# Fitting a helical minibinder to phosphoenolpyruvate-protein phosphotransferase

The site on phosphoenolpyruvate-protein phosphotransferase posed a mixed chemical problem. Nonpolar side chains lay beside exposed backbone, histidines and arginines, so a binder had to cover a greasy patch without leaving its polar neighbours stranded. Every structure and binding outcome here was computed, and none came from an experiment.

Target sequence: MQERVEAVRQALAVDVCSLYLAFPETDELELVASGGLDPQALGARMTFSQGLTGKVARTGQPVVARHVADHPDYHHVANSGEERFKSYLGIPLRNGDHLIGVLVIQTVIAKSFFHNDIRELHRAGRDVREALLARQGIAGIRTG

Starting minibinder, 67 residues: DEEARRLIRAIAARLDDEELKLHFSAFRQLYEQVIGSGSGTPEERRGLAAFFTVFMAERARRLAARQ

Computed backbone of the complex, before any changes:
């Protein structure tokens, strides 16, 4: 999974690409892969009520910001490390109505994520979604 | 201009329904942010308006065709 996320970061020429695994029963997200962040950030947890990534999880819709300070729903958490990233695009990864994750890209320099960025992130999201579903199927076999 | 809109229509027509919805949602948000805050260049505003308008029309056309 980590290699997929790093490949997306490089292909889109963004500063960060991150994958969050969703736990809808507890309204939680966990950072499970990231290119461009310190590896010590892996395993960080947040709730669906927190930030732009939480908004993607709550709404099941993409969230985009050219400059996060201009986003009306942005709730900046001091000392989170997110202060240095001006632009954000997050997309939900779903299996039917079930949220399984959130795929996020960010840049330090403000950028409007246009057609090519959205298309490529969506394609990457399909590949990531398939890999996550395969893991869930393997986990289900182990428990059953 | 008309040539730009023709190219954007071609892009929109090639996307599946899921991609189209994603693009439309993102362009609407960016357009609202740029207009609401006054940020972005005049060129960015024109581009976002063109993409949003064309993708909105394509989405509406597909919804109508399902009836």
């Amino acid at each position: 999974m980590q290699e997929r996320v790093e490949a997306v970061r490089q292909a889109l020429a963004v500063d960060v690409c991150s994958l969050y695994l969703a736990f809808p029963e507890t309204d939680e997200l966990e950072l499970v892969a990231s290119g461009g962040l310190d590896p010590q950030a892996l395993g960080a947890r947040m709730t669906f009520s927190q930030g732009l990534t939480g908004k993607v999880a709550r709404t099941g819709q993409p969230v985009v910001a050219r400059h996060v300070a201009d986003h009306p729903d942005y709730h900046h958490v001091a000392n989170s490390g997110e202060e240095r990233f001006k632009s954000y695009l997050g997309i939900p990864l779903r299996n039917g109505d079930h949220l399984i994750g959130v795929l996020v890209i960010q840049t330090v320099i403000a950028k409007s994520f246009f057609h090519n960025d959205i298309r490529e992130l969506h394609r990457a999201g399909r590949d990531v979604r398939e890999a996550l579903l395969a893991r869930q199927g393997i986990a289900g076999i182990r428990t059953g | 201009d008309e040539e730009a809109r023709r190219l954007i229509r071609a892009i929109a027509a090639r996307l599946d329904d899921e991609e189209l919805k994603l693009h439309f949602s993102a362009f609407r948000q960016l357009y609202e942010q740029v207009i609401g805050s006054g940020s972005g260049t005049p060129e960015e505003r024109r581009g976002l308006a063109a993409f949003f308008t064309v993708f909105m029309a394509e989405r509406a056309r597909r919804l109508a065709a399902r009836q």

Binder helix 2 lay across target P62, V64 and I118, while helix 3 met target S112, F114 and H115. Each variant was built on the running best, initially this starting design. Below, residues belong to the binder unless marked as the target's.

## The acidic edge and helix 2

Against the running best, D16E+V54I likely lost on binding, by a wide margin. Loop residue D16 had formed a salt bridge with target R126, whereas V54 in helix 3 had no steady partner. Glutamate kept the charge but lengthened the side chain. The variant could not be placed reliably on the target, and the contacts did not explain why such conservative mutations cost so much.

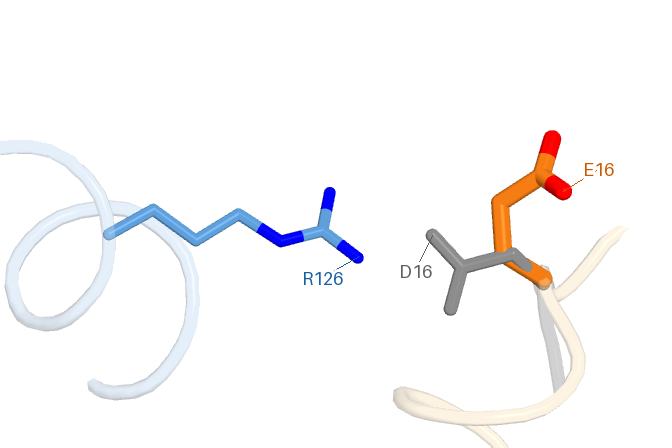
D16E overlaid on the earlier pose near target R126, with the old side chain gray, the new one orange and the target blue. Each close-up shows one of several predicted models, with close polar atoms joined by dashes; the discussion ignores those that don't recur across predictions.

I'd call E19K+S37E a heavy loser for predicted binding. In helix 2, E19 had rested against target H122, and S37 had grazed target D70. No dependable pose emerged. Lysine near the target's arginines or glutamate near its aspartate could each have caused repulsion.

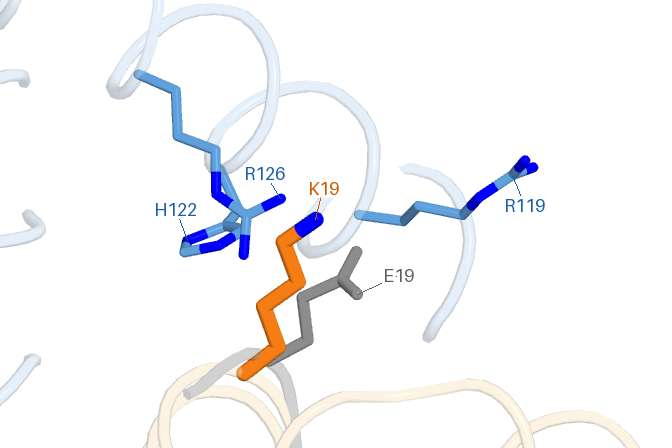
E19K overlaid on the earlier pose, with target R119, H122 and R126.

Introducing D16E+H23F gave a steep decline in computed binding. H23 in helix 2 had hydrogen-bonded to target H115, including its backbone, and packed against target I118 and R119. Phenylalanine could not supply those hydrogen bonds, and the binder's position became uncertain. However, D16E again altered the salt-bridging residue, so the cause stayed ambiguous.

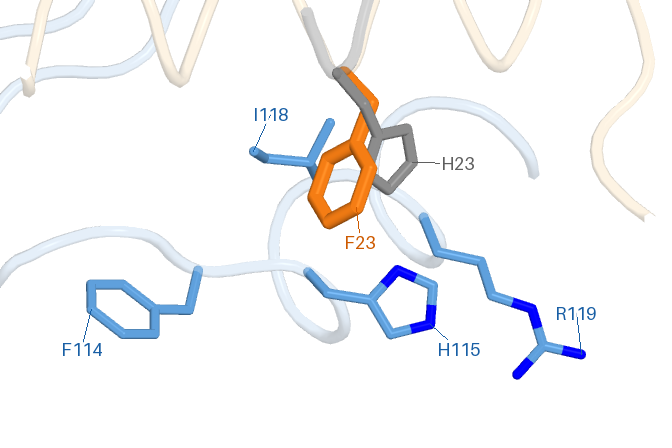
H23F overlaid on the earlier pose, with target F114, H115, I118 and R119.

Once H23M+F24Y was introduced, the modelled interaction weakened sharply. The complex had no well-defined arrangement. Since F24 had made no lasting target contact, the likelier cause was methionine's inability to replace the histidine's hydrogen bonds to target H115.

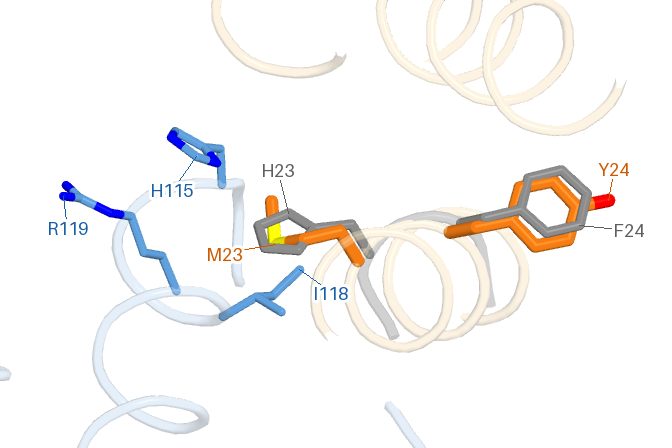
H23M+F24Y overlaid on the earlier pose, with target H115, I118 and R119.

Against the running best, L15V+L22H likely lost badly on binding. Loop residue L15 had only brushed target H115, but L22 in helix 2 had nestled among target P62, I91, I118 and H122. The variant found no convincing placement, perhaps because a polar ring suited those largely nonpolar surroundings poorly.

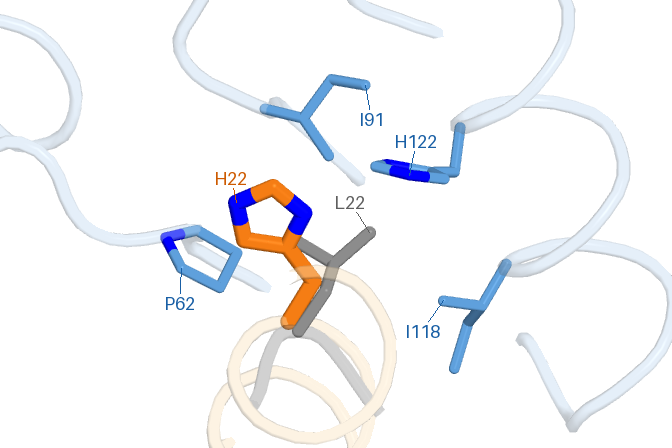
L22H overlaid on the earlier pose, with target P62, I91, I118 and H122.

## The nonpolar patch and positions away from it

I'd call A26L+G47K a big winner for predicted binding. A26 in helix 2 had reached only target I118, whereas leucine also met target P62, V64 and L89, apparently filling spare hydrophobic space. In helix 3, K47 lay against target F114, where glycine had offered no side chain. Neighbouring contacts adjusted too: F51 gained target F114, for example, while L22 lost target I91. Neither mutation could take sole credit, and both were carried forward.

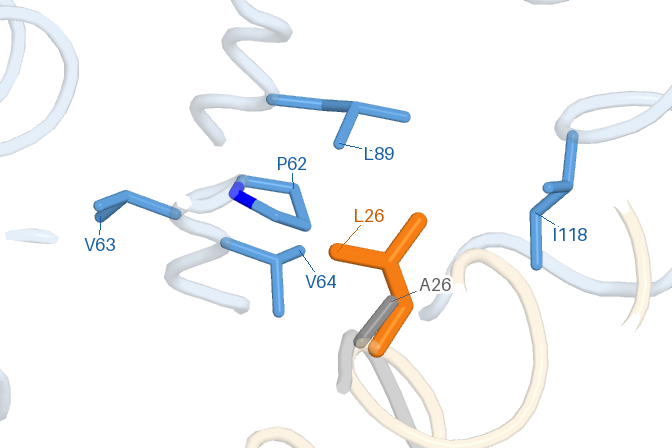
A26L with target P62, V63, V64, L89 and I118.

Introducing L20V+M56R brought an improvement in computed binding. Neither position 20 in helix 2 nor position 56 in helix 3 touched the target consistently, before or after, so contacts did not explain the gain. Both mutations joined the running best.

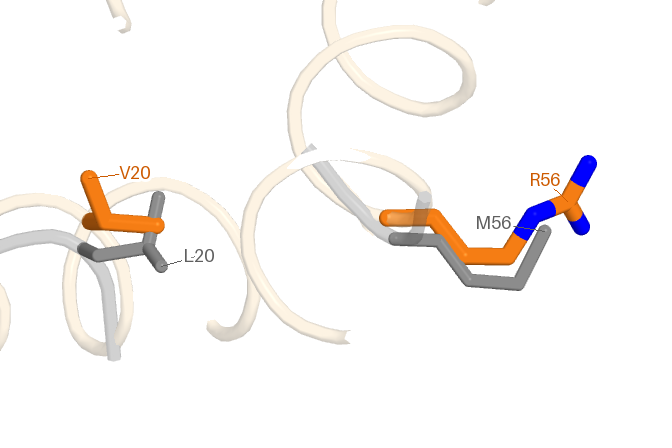
L20V+M56R, with no target residue close enough to draw.

## The loop and helix 3

Once S39T+L48I was introduced, the predicted interaction persisted about unaltered. Threonine in the loop skimmed target R66 as serine had. In helix 3, isoleucine kept leucine's contact with target F114 but lost target S112, suggesting that the latter mattered little. Neither mutation was kept.

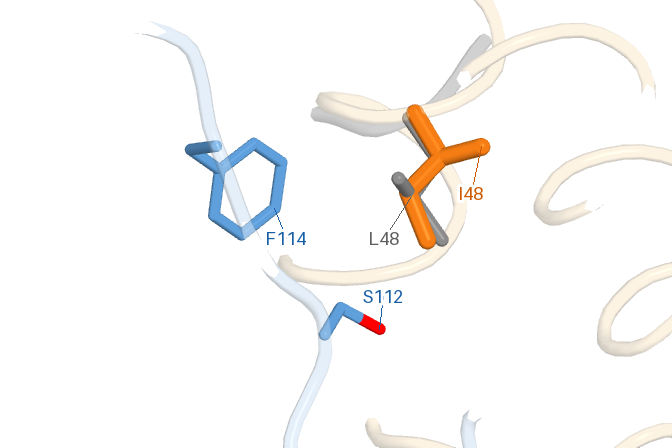
L48I with target S112 and F114.

Against the running best, S39M+L48F likely lost heavily on binding. M39 reached target H67, and F48 still touched target S112 and F114, but L30 lost its packing against target R66. The bulkier side chains may have crowded this flank, though their effects could not be separated.

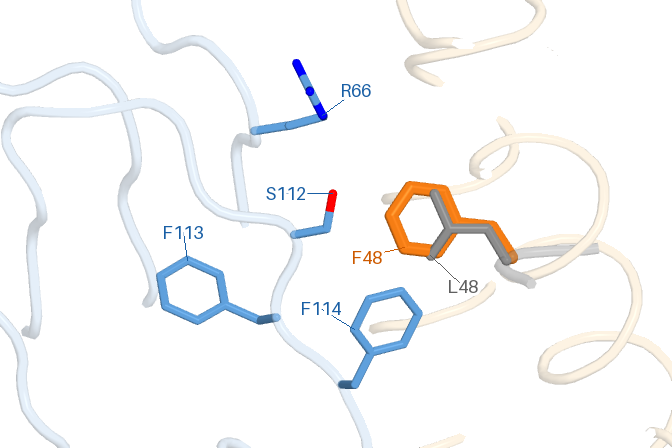
L48F with target R66, S112, F113 and F114.

## The rim of the patch

I'd call E19K+L22Y a major loser for modelled binding. K19 gave up the contact with target H122. Y22 hydrogen-bonded to that histidine and reached target P92, but left target I118. The binder shifted, and I11 and H23 lost their packing against target H115. The new hydrogen bond apparently did not repay that disruption.

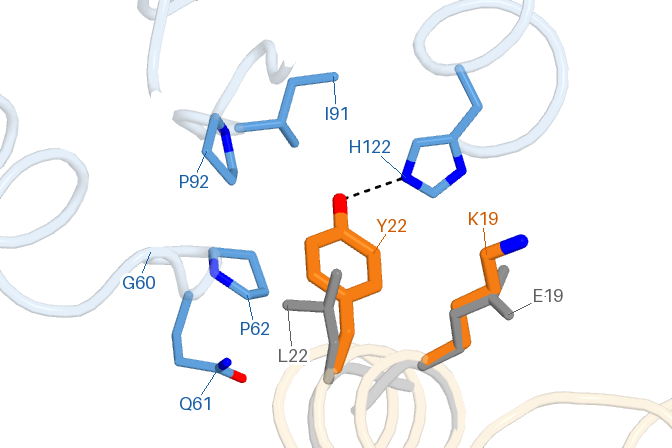
E19K+L22Y, with the old binder overlaid on the new pose near target Q61, P62, I91, P92 and H122.

Introducing E18K+Q33M produced a large decline in expected binding. Toward opposite ends of helix 2, E18 had leaned on target H122, and Q33 had hydrogen-bonded to the backbone of target V64 and R66. No trustworthy pose remained. Methionine lacked the amide for those bonds, and lysine reversed a charge near target R126, so either could have been responsible.

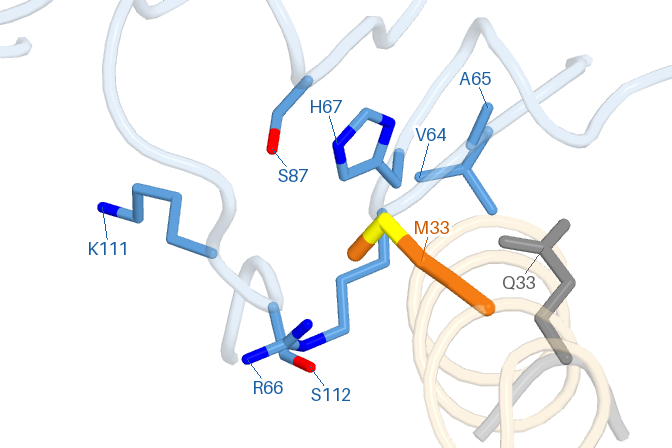
Q33M overlaid on the earlier pose, with target residues including V64, A65 and R66.

Once D16L+Q29D was introduced, the computed interaction weakened greatly. By then D16 only grazed target R126, whereas Q29 in helix 2 hydrogen-bonded to the backbone of target P62 and V64. The variant's placement was unresolved. Aspartate, shorter and lacking an amide donor, probably could not maintain those bonds.

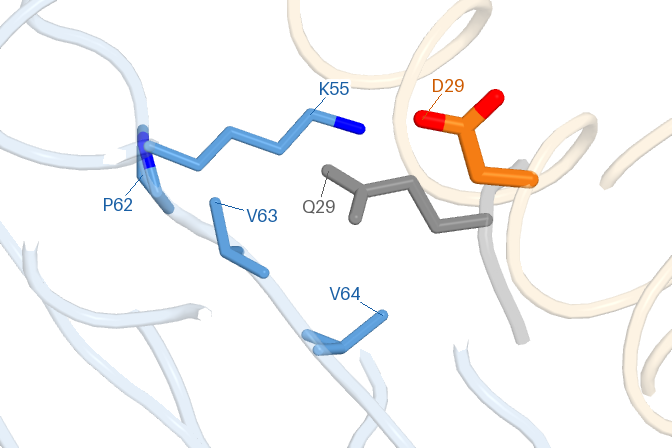
Q29D with target K55, P62, V63 and V64.

Against the running best, L22F+E44R likely lost a great deal of binding. F22 retained leucine's partners and added target I91. In helix 3, however, E44's salt bridge to target R66 and hydrogen bond to target S112 gave way to arginine facing arginine. F27 and L48 also lost target F114. Repulsion was a plausible cause, although the larger ring may have contributed.

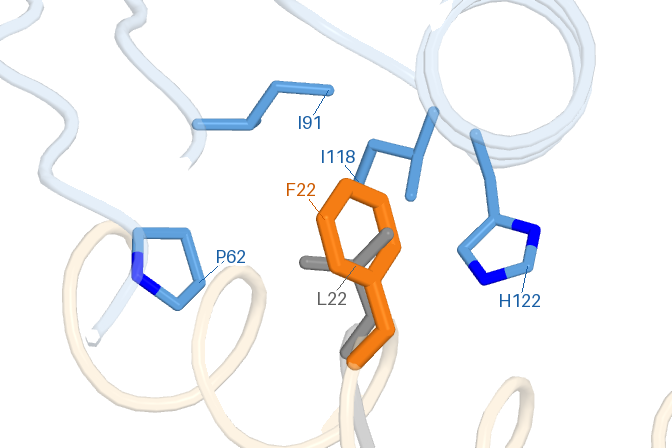
L22F with target P62, I91, I118 and H122.

## The flank along target R66 and F114

I'd call S37P+L48I roughly neutral for predicted binding. Position 37, at the end of helix 2, had no steady target partner as serine or proline. I48 again kept target F114 and lost target S112. L30 also lost target R66, so that loss alone probably did not explain the decline with S39M+L48F. The running best stayed unchanged.

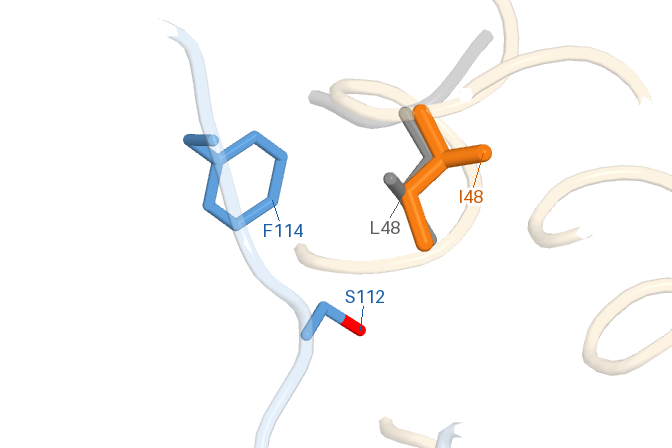
L48I beside target S112 and F114.

Introducing E19A+L30G led to a severe decline in modelled binding. E19 had contacted target H122, and L30 had covered target V64 and R66. With both trimmed, the binder had no clear seat. Glycine removed nonpolar surface and may also have loosened helix 2.

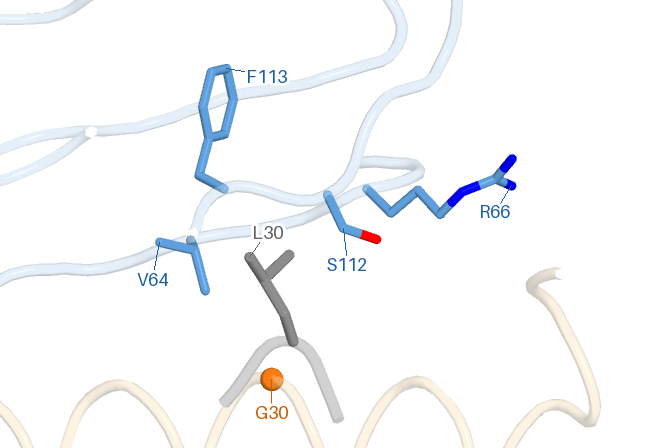
L30G with target V64, R66, S112 and F113.

Once S39V+F51Q was introduced, the predicted interaction strengthened. V39 packed against target R66, which serine had only brushed, and V34 joined it there. In helix 3, F51 had rested on target F114 and H115; glutamine kept the former contact and hydrogen-bonded to the latter's backbone. These gains seemingly outweighed the lost packing of E44 on target R66 and of L48 on target F114. Both mutations were kept, their separate contributions unknown.

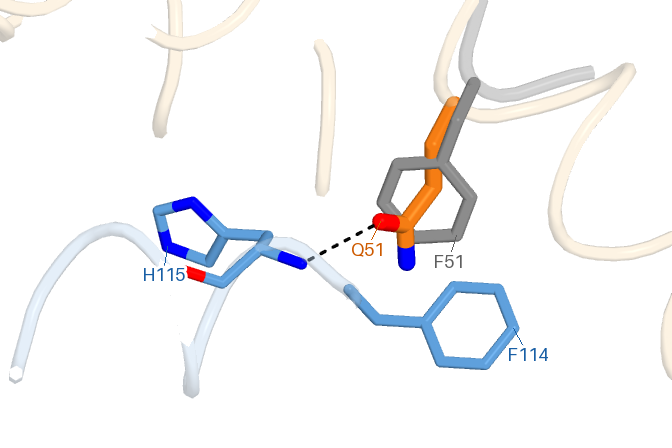
F51Q with target F114 and H115.

## The whole interface

The overall best design carried L20V+A26L+S39V+G47K+F51Q+M56R. It was predicted to bind far better than the start, through a confidently modelled interface.

Final sequence: DEEARRLIRAIAARLDDEEVKLHFSLFRQLYEQVIGSGVGTPEERRKLAAQFTVFRAERARRLAARQ

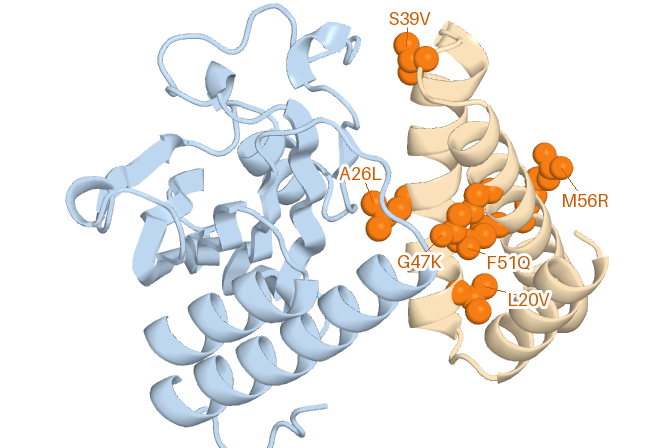
The final complex, with the target pale blue, the binder pale orange and side chains that differ from the start as orange spheres.

The predictions favored a nonpolar face on helix 2, with leucines at 22, 26 and 30 and phenylalanine at 27 covering the patch around target P62, V64, L89 and I118. Around it, they favored hydrogen-bonding side chains: Q29 and Q33 for the target backbone from P62 to R66, and H23 and Q51 for target H115. The preferred flank set acidic E44 and compact V39 against target R66, with K47's long side chain against target F114. Position 48 accepted leucine or isoleucine.

Because mutations came in pairs, the warnings remained inferences. The predictions disfavored variants with rings at 22 or 48, glycine at 30, or a positive charge at 18, 19 or 44. They also disfavored those that replaced D16 or gave up the hydrogen-bonding residues at 23, 29 and 33.